A tyrosine on one of the target's helices lay at the heart of this site, with a proline-and-glycine loop nearby. The target was a PadR family transcriptional regulator from Micrococcaceae, with this sequence: MTEEPTILGTQEAIDTDVGEFPQVWQRAVLPLRLLTELGKGPNYGYAVAASMVGHGFSRVKGATLYPALSKLELDGFLSTSWEDGQGGPGRKVYQLTEQGREELQRLEHAWSAFHVQVTGR

Our starting point was a minibinder of 91 residues: SKAGLEGLKEIFKVYHGDALLNPKSRKKLARKAAKAKSKEEVIKAFKELLKILKKLGEIDEDDFEDIVKIIVKFNPDLKEDDFNWDELDEN

Folding the sequences together gives this model.
Amino acid sequence: MTEEPTILGTQEAIDTDVGEFPQVWQRAVLPLRLLTELGKGPNYGYAVAASMVGHGFSRVKGATLYPALSKLELDGFLSTSWEDGQGGPGRKVYQLTEQGREELQRLEHAWSAFHVQVTGR
Amino acid sequence: SKAGLEGLKEIFKVYHGDALLNPKSRKKLARKAAKAKSKEEVIKAFKELLKILKKLGEIDEDDFEDIVKIIVKFNPDLKEDDFNWDELDEN
């Protein structure tokens, strides 16, 4: 079983301006987006944010990103560890817990249902 | 200085500092900010913070600009030009 964190192997994001959803929507779904990205494997907080930009989402500032990650950790959806610092401070690595995987599935289903309600389909 | 320490505390409040730096590093920087007596010593303490955050990849240039505004707000004898993003790599 290969569950090692993909710390430096996260995708190289290309900022594309193909269209923008309202910022209030992007903020509302931020927990779902963070869980979705961490479902791909453990990662650093800022690497997660960069990956989201590569999928066409607006850049999430550190002042929004880090409190959101901290809340997910406090709620039990993420666990964290410090990467070995090698002569300096390490980086915090985030990983989904089992509760986090369940919450991701719940939010994915809730979003699909919400989309149907909003569009009238 | 008091102003230096208060600025650092505000940065850690806004960014949830335990997400950015481990407790030992935060305590070390807090002591430096508290001990800084001159304008130059305050600038040096905050440059150390910013260099660490950039080296770790925890902030981008937009975050840097926002953090510098907090620093200057709490230390009005400093200017935003006392801090330069590109110069943070020059160690």
């Amino acid at each position: 079983m290969t569950e090692e964190p993909t710390i430096l192997g996260t995708q190289e994001a290309i900022d594309t301006d193909v269209g923008e959803f309202p910022q209030v929507w992007q903020r509302a779904v931020l927990p779902l987006r963070l869980l979705t990205e961490l479902g791909k494997g453990p990662n650093y907080g800022y690497a997660v944010a960069a990956s989201m930009v590569g999928h066409g989402f607006s850049r999430v500032k550190g002042a929004t990103l880090y409190p959101a990650l901290s809340k997910l950790e406090l709620d039990g959806f993420l666990s964290t560890s410090w990467e070995d610092g090698q002569g300096g401070p390490g980086r915090k690595v985030y990983q989904l817990t089992e509760q986090g995987r369940e919450e991701l599935q719940r939010l994915e289903h809730a979003w699909s249902a919400f989309h149907v309600q909003v569009t009238g389909r | 200085s008091k102003a230096g320490l208060e600025g650092l505390k505000e940065i850690f409040k806004v960014y949830h500092g335990d997400a950015l730096l481990n407790p030992k590093s935060r305590k070390k920087l807090a002591r430096k900010a508290a001990k800084a007596k001159s304008k130059e010593e305050v600038i040096k303490a905050f440059k150390e913070l910013l260099k660490i955050l950039k080296k770790l990849g925890e902030i981008d240039e937009d975050d840097f600009e926002d953090i510098v505004k907090i620093i200057v707000k709490f230390n009005p004898d400093l200017k935003e030009d006392d801090f330069n993003w590109d110069e943070l790599d020059e160690n």

Every structure and binding effect I'll describe was computed rather than measured, and could be mistaken. That tyrosine was the target's Tyr66, and the binder met it with Ala19, Leu20 and Glu58. Mutations were always in the binder, and each mutant was made from the best design so far, which I'll call the working design.

We began with L56A/E58Q. Leu56, in helix 3, lay against the target's Gly90 and Arg91, while Glu58, in a loop, hydrogen-bonded to its Tyr66. Set against the working design, this mutant was predicted to be a roughly equivalent binder, and it was not kept. Alanine gave up the packing but retained a backbone hydrogen bond to Arg91, and glutamine preserved the bonds to Tyr66, which may explain the tolerance.

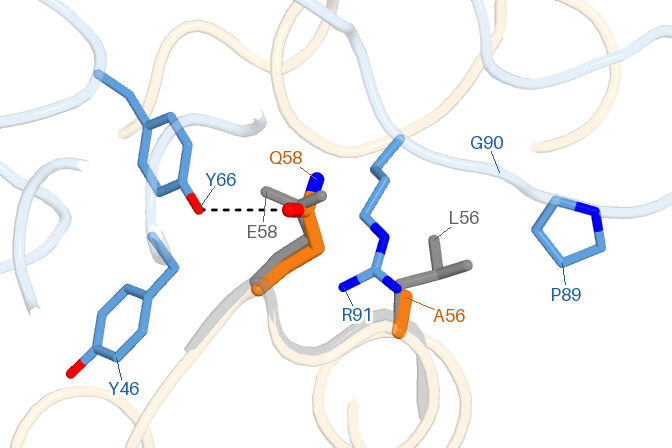
E58Q and L56A near the target's Tyr66, Gly90 and Arg91, with old side chains gray, new ones orange and target residues blue. In every panel, a dashed line is a polar contact in that particular model; the discussion ignores those that don't recur across predictions.

A19Y/L21K changed two loop residues: Ala19, which rested on the target's Tyr66, and Leu21, which rested on its Pro89. The mutant was predicted to bind far worse, and no reliable complex emerged. Tyrosine may have been too bulky, or lysine a poor partner for a nonpolar proline ring.

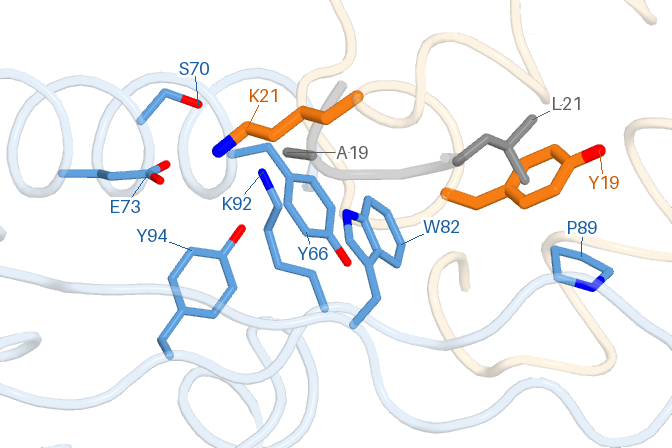
A19Y and L21K, laid onto the earlier design's pose, near the target's Tyr66, Trp82 and Pro89.

A19I/E58M altered two of the residues touching the target's Tyr66. With these mutations made, recognition was expected to deteriorate. Isoleucine reached the target's Ser70 as well, and methionine kept only the backbone hydrogen bond. Perhaps the branched side chain crowded the loop, though I can't separate the two effects.

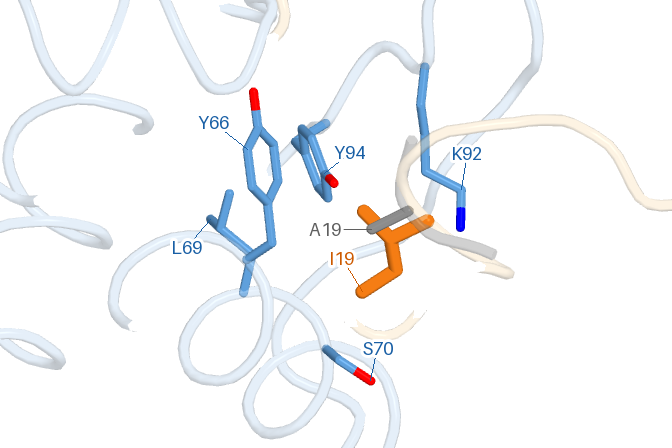
A19I beside the target's Tyr66 and Ser70.

In Y15F/A19G, the binder's Tyr15, which lay in helix 1 against the target's Gly62 and Ala63, lost its hydroxyl, and Ala19 lost the methyl that met Tyr66. Swapped into the working design, the pair impaired predicted binding. Phenylalanine kept the same partners, but glycine only grazed the surface, and the binder's Asp60 lost its hydrogen bond to the target's Tyr46. That methyl may have supplied useful packing.

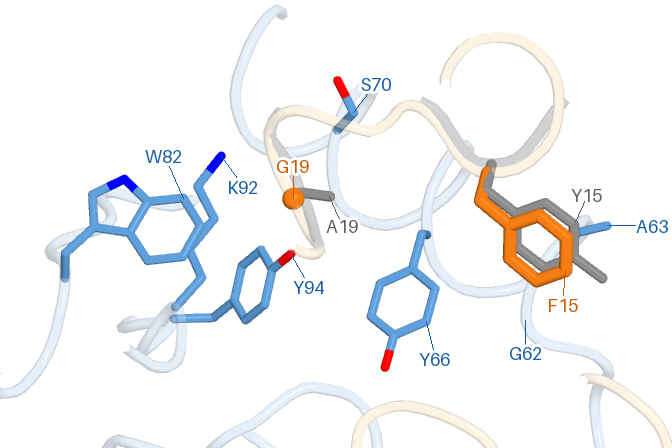
Y15F and A19G with the target's Gly62, Ala63 and Tyr66.

Y15V/L21A shrank both the ring over the target's Gly62 and Ala63 and the leucine on its Pro89. When these were introduced, modelled binding declined sharply, leaving no dependable pose. Presumably the shorter side chains could not reach their partners.

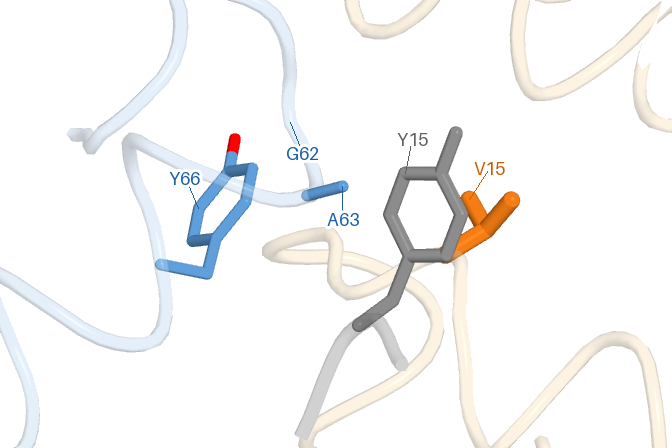
Y15V near the target's Gly62, Ala63 and Tyr66.

Next came H16Q/L56W. The binder's loop residue His16 touched the target's Pro67 and Ser70, and Leu56 touched its Gly90 and Arg91. This mutant was computed to lower affinity. Glutamine kept histidine's partners, while tryptophan spread over the target's Gly85, Pro89 and Arg91 without the backbone hydrogen bond to Arg91. The large ring may have shifted the fit against that loop.

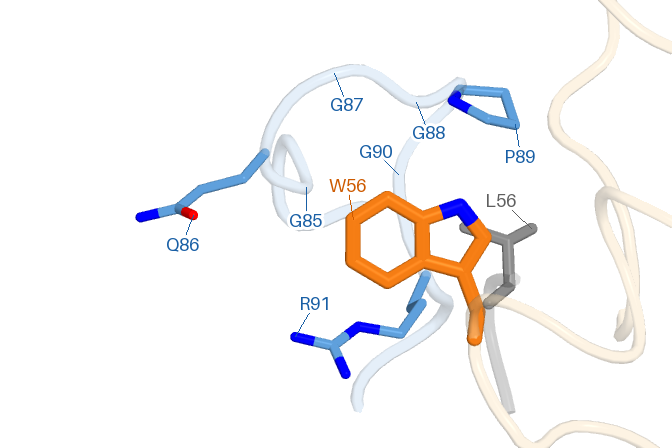
L56W along the target's loop from Gly85 to Arg91.

L21F/D66Y replaced the leucine on the target's Pro89 and the binder's Asp66, which made a salt bridge from helix 4 to the target's Lys61. Compared with the working design, it was a much weaker binder in the prediction. Without a trustworthy pose, I can only suggest that phenylalanine fitted poorly or that tyrosine disturbed the helix 4 contacts.

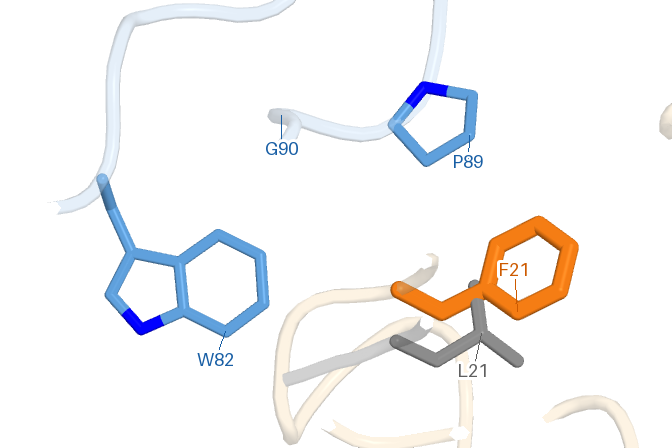
L21F beside the target's Trp82, Pro89 and Gly90.

H16I/I59F changed the histidine on the target's Pro67 and Ser70, plus a loop isoleucine that just brushed its Tyr46. This mutant was expected to bind far worse, and could not be placed with confidence. Position 16 may need a polar group near that serine, or position 59 may lack room for a ring.

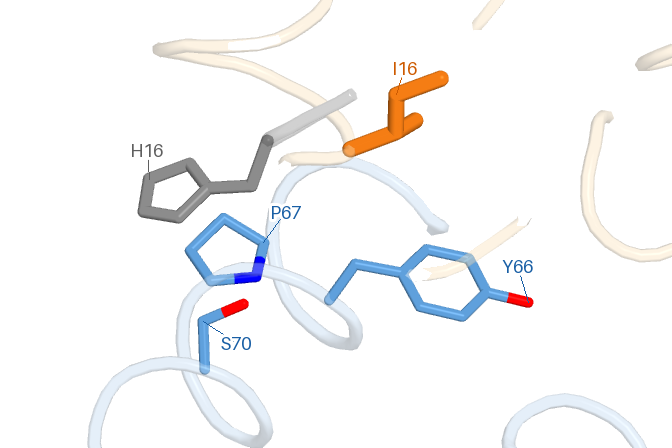
H16I with the target's Tyr66, Pro67 and Ser70.

Now consider V14A/D60L/D66S. In helix 1, Val14 skimmed the target's Ala63 and Pro67; the loop residue Asp60 packed against and hydrogen-bonded to its Tyr46; and Asp66 paired with its Lys61. With all three replaced, recognition was predicted to deteriorate badly. Alanine still skimmed the surface, leucine left Tyr46 for the target's Arg59, and serine held no steady contact. The lost polar interactions probably outweighed a new salt bridge from the binder's Asp63 to Arg59.

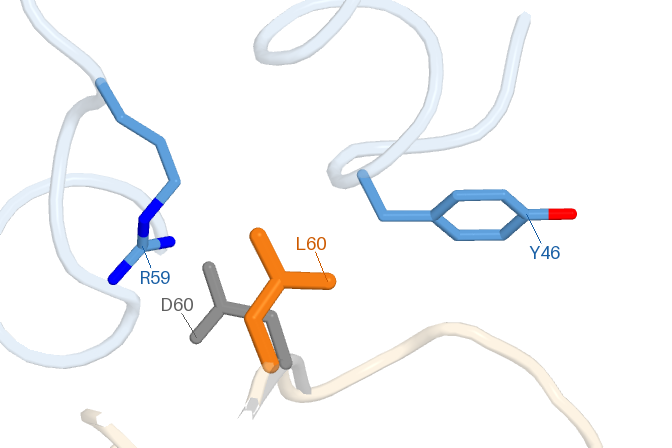
D60L near the target's Tyr46 and Arg59.

L21K/D60K/D63E changed the binder's contacts with the target's Pro89, Tyr46 and Gly62 backbone, respectively. The swap severely impaired computed binding and gave no convincing complex. Added positive charge may have suited this site poorly, given its own lysines and arginines.

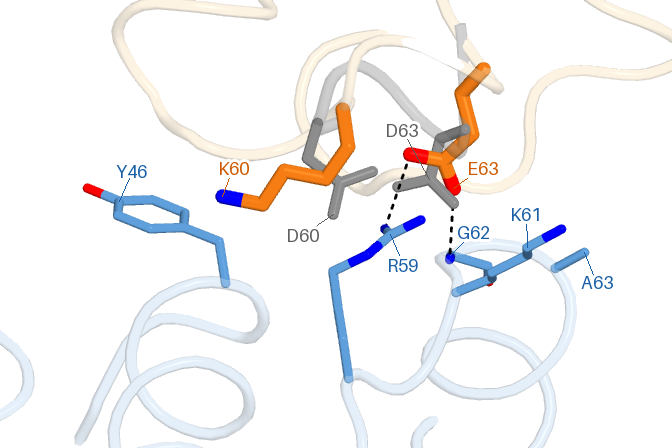
D63E and D60K with the target's Tyr46, Arg59, Lys61 and Gly62.

Y15A/G57F removed the ring over the target's Gly62 and Ala63 and added one at a loop glycine that lightly touched its Tyr46. Predicted binding fell steeply, and the pose was uncertain. Lost packing could explain that, as could strain in a loop built around glycine.

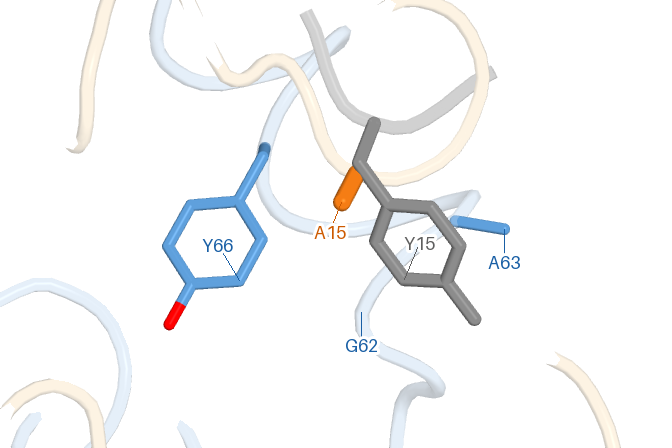
Y15A, laid onto the earlier design's pose, near the target's Gly62 and Ala63.

L21A/E58Y trimmed the leucine on the target's Pro89 and replaced the glutamate bonded to its Tyr66. The prediction classed it as strongly affinity-lowering, with no settled pose. Every mutant that replaced Leu21 had fared this way, suggesting that its fit mattered, although it was never changed alone.

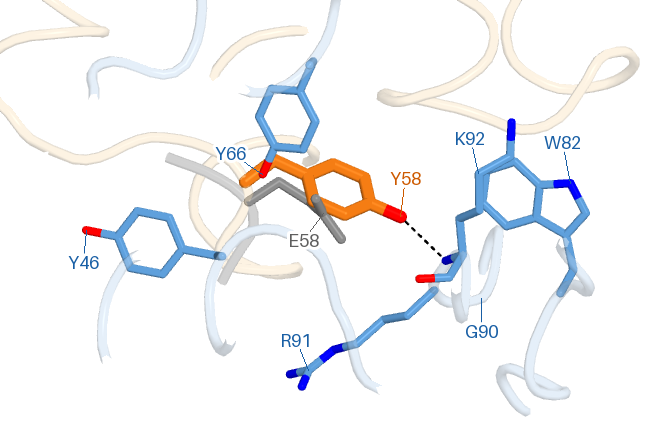
E58Y among the target's Tyr46, Tyr66 and Arg91.

V14L/A19L enlarged the valine grazing the target's Ala63 and Pro67 and the alanine on its Tyr66. Against the working design, still our original sequence, it was modelled as a far weaker binder. There was no reliable structure to inspect, but crowding at position 19 would fit the earlier results.

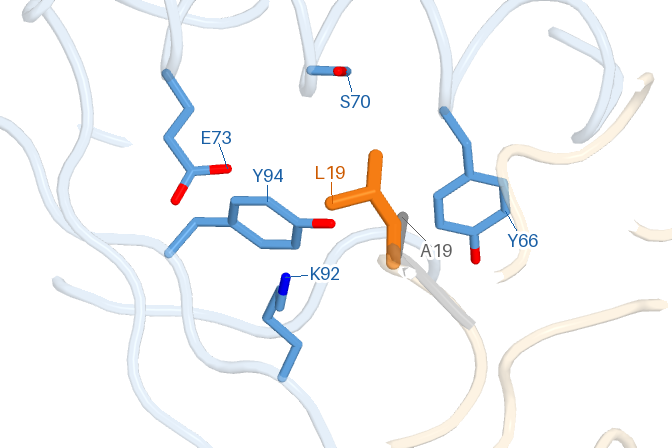
A19L near the target's Tyr66, Ser70 and Tyr94.

Y15F/E58S removed the hydroxyl from the ring on the target's Gly62 and Ala63 and shortened the residue bonded to its Tyr66. This mutant was predicted to bind better, and became the working design. Phenylalanine kept the packing, while serine kept only the backbone hydrogen bond, so the glutamate side chain appeared dispensable. The contacts don't explain the gain itself, but the result cast more suspicion on glycine in the earlier Y15F/A19G.

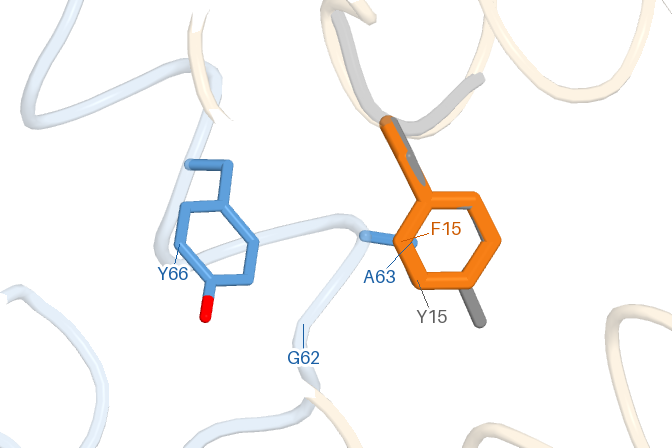
Y15F against the target's Gly62, Ala63 and Tyr66.

A19F/L56Y put rings in place of the alanine on the target's Tyr66 and the leucine now touching its Pro89, Gly90 and Arg91. Recognition was expected to deteriorate greatly. Phenylalanine additionally reached the target's Leu69, Ser70, Glu73, Lys92 and Tyr94, while tyrosine traded Arg91 for Gly88. Notice that touching more residues need not mean fitting better; the rings may have pushed the surfaces out of register.

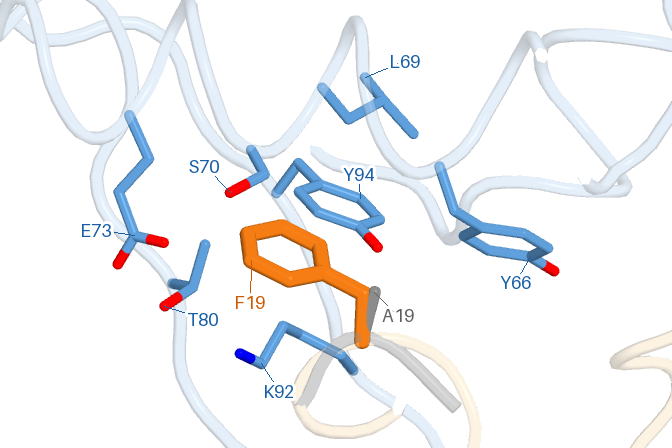
A19F among the target's Tyr66, Leu69, Glu73 and Tyr94.

In N22P/D62E, the binder's loop residue Asn22 had rested on the target's Trp82, while Asp62, in helix 4, had no steady partner. Swapping these in boosted predicted binding, and both were carried forward. Proline met the target's Trp82 and Pro89, and glutamate made a salt bridge to its Arg59, although the binder's Ile52 left Pro89. Either a stiffer loop or the longer reach of the acid could have helped.

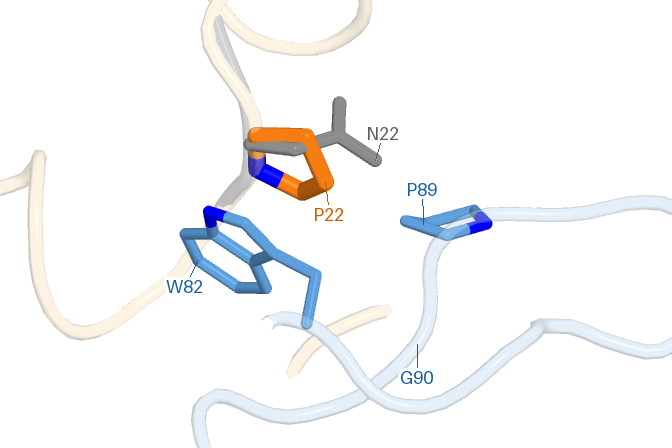
N22P beside the target's Trp82 and Pro89.

F15Y/L20P/S25D changed the ring on the target's Gly62 and Ala63, the loop leucine on its Tyr66, and a helix 2 serine just reaching its Pro89. On their introduction, computed binding declined sharply. Tyrosine added a contact with Tyr66 and aspartate met Pro89, but the new proline merely brushed the target's Trp82. The binder's Leu21 also left Pro89, and its Asp18 lost a backbone hydrogen bond to the target's Lys92. I suspect proline at position 20 distorted the loop.

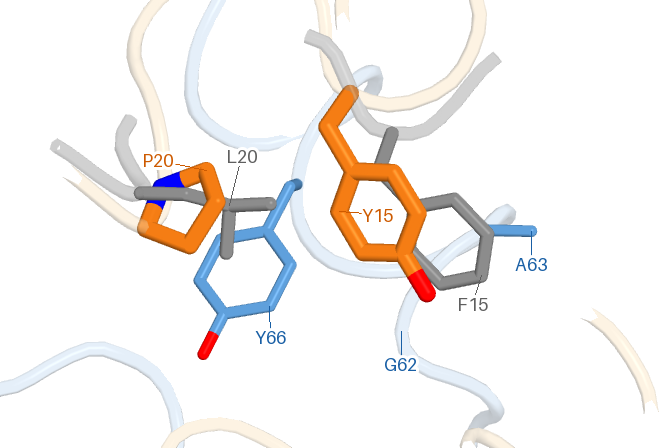
F15Y and L20P with the target's Gly62, Ala63 and Tyr66.

H16D/D18P/E90L involved three loop residues. His16 touched the target's Pro67 and by now hydrogen-bonded to its Ser70, Asp18 made the backbone bond to its Lys92, and Glu90 had no lasting contact. The mutant was predicted to enhance affinity and became the working design. Aspartate kept the Ser70 bond and lay against Tyr66 and Pro67, proline preserved the backbone bond, and leucine stayed off the interface. The binder's Asp66 lost its bridge to the target's Lys61. Proline may have steadied the loop, but no single mutation can take the credit.

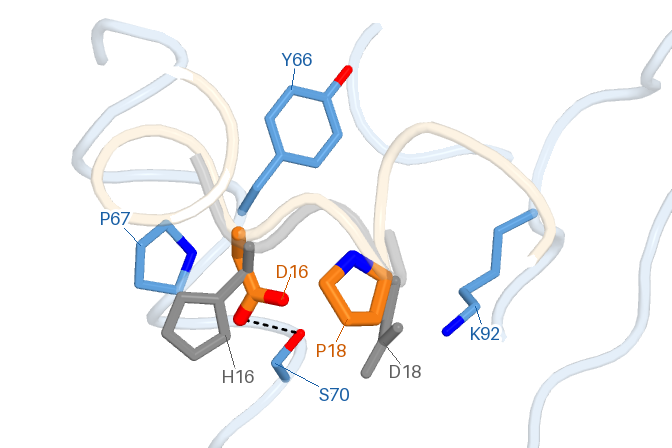
H16D and D18P near the target's Tyr66, Pro67, Ser70 and Lys92.

F15D/E62D replaced the ring on the target's Gly62 and Ala63 and shortened the acid paired with its Arg59. Set against the working design, it was a far weaker predicted binder, with no credible pose. Since earlier designs had bound in the models with Asp62, putting a charge in place of the ring seemed the likelier cause.

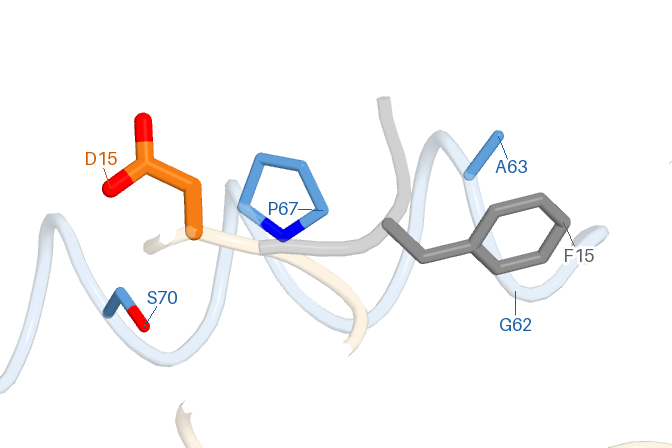
F15D, laid onto the earlier design's pose, near the target's Gly62 and Ala63.

The best design therefore carried Y15F/H16D/D18P/N22P/E58S/D62E/E90L. It was predicted to bind far better than the start, with a confidently modelled interface, and this was its sequence: SKAGLEGLKEIFKVFDGPALLPPKSRKKLARKAAKAKSKEEVIKAFKELLKILKKLGSIDEEDFEDIVKIIVKFNPDLKEDDFNWDELDLN

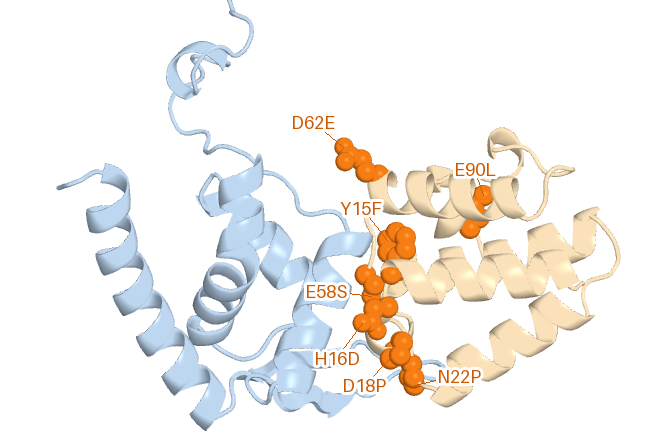
The final complex, with the target pale blue, the binder pale orange and the side chains that differ from the start as orange spheres.

So what did this target want from a binder? Bearing in mind that mutations always came in groups, the predictions favored an aromatic ring at position 15, over the target's Gly62 and Ala63, and a polar residue at 16 to bond with its Ser70. They favored alanine at 19 and leucine at 20 against the target's Tyr66, with leucine at 21 on its Pro89 and at 56 on its Gly90 and Arg91. Prolines suited positions 18 and 22, and at 58 a serine making a backbone hydrogen bond was enough. Acids at 60, 62 and 63 matched the target's Tyr46, Arg59 and Gly62 backbone, while the salt bridge to its Lys61 seemed optional.

The predictions went against mutants that lost the ring at 15, changed the size of Ala19, put proline at 20, replaced Leu21, added a large ring at 56 or removed the acid at 60.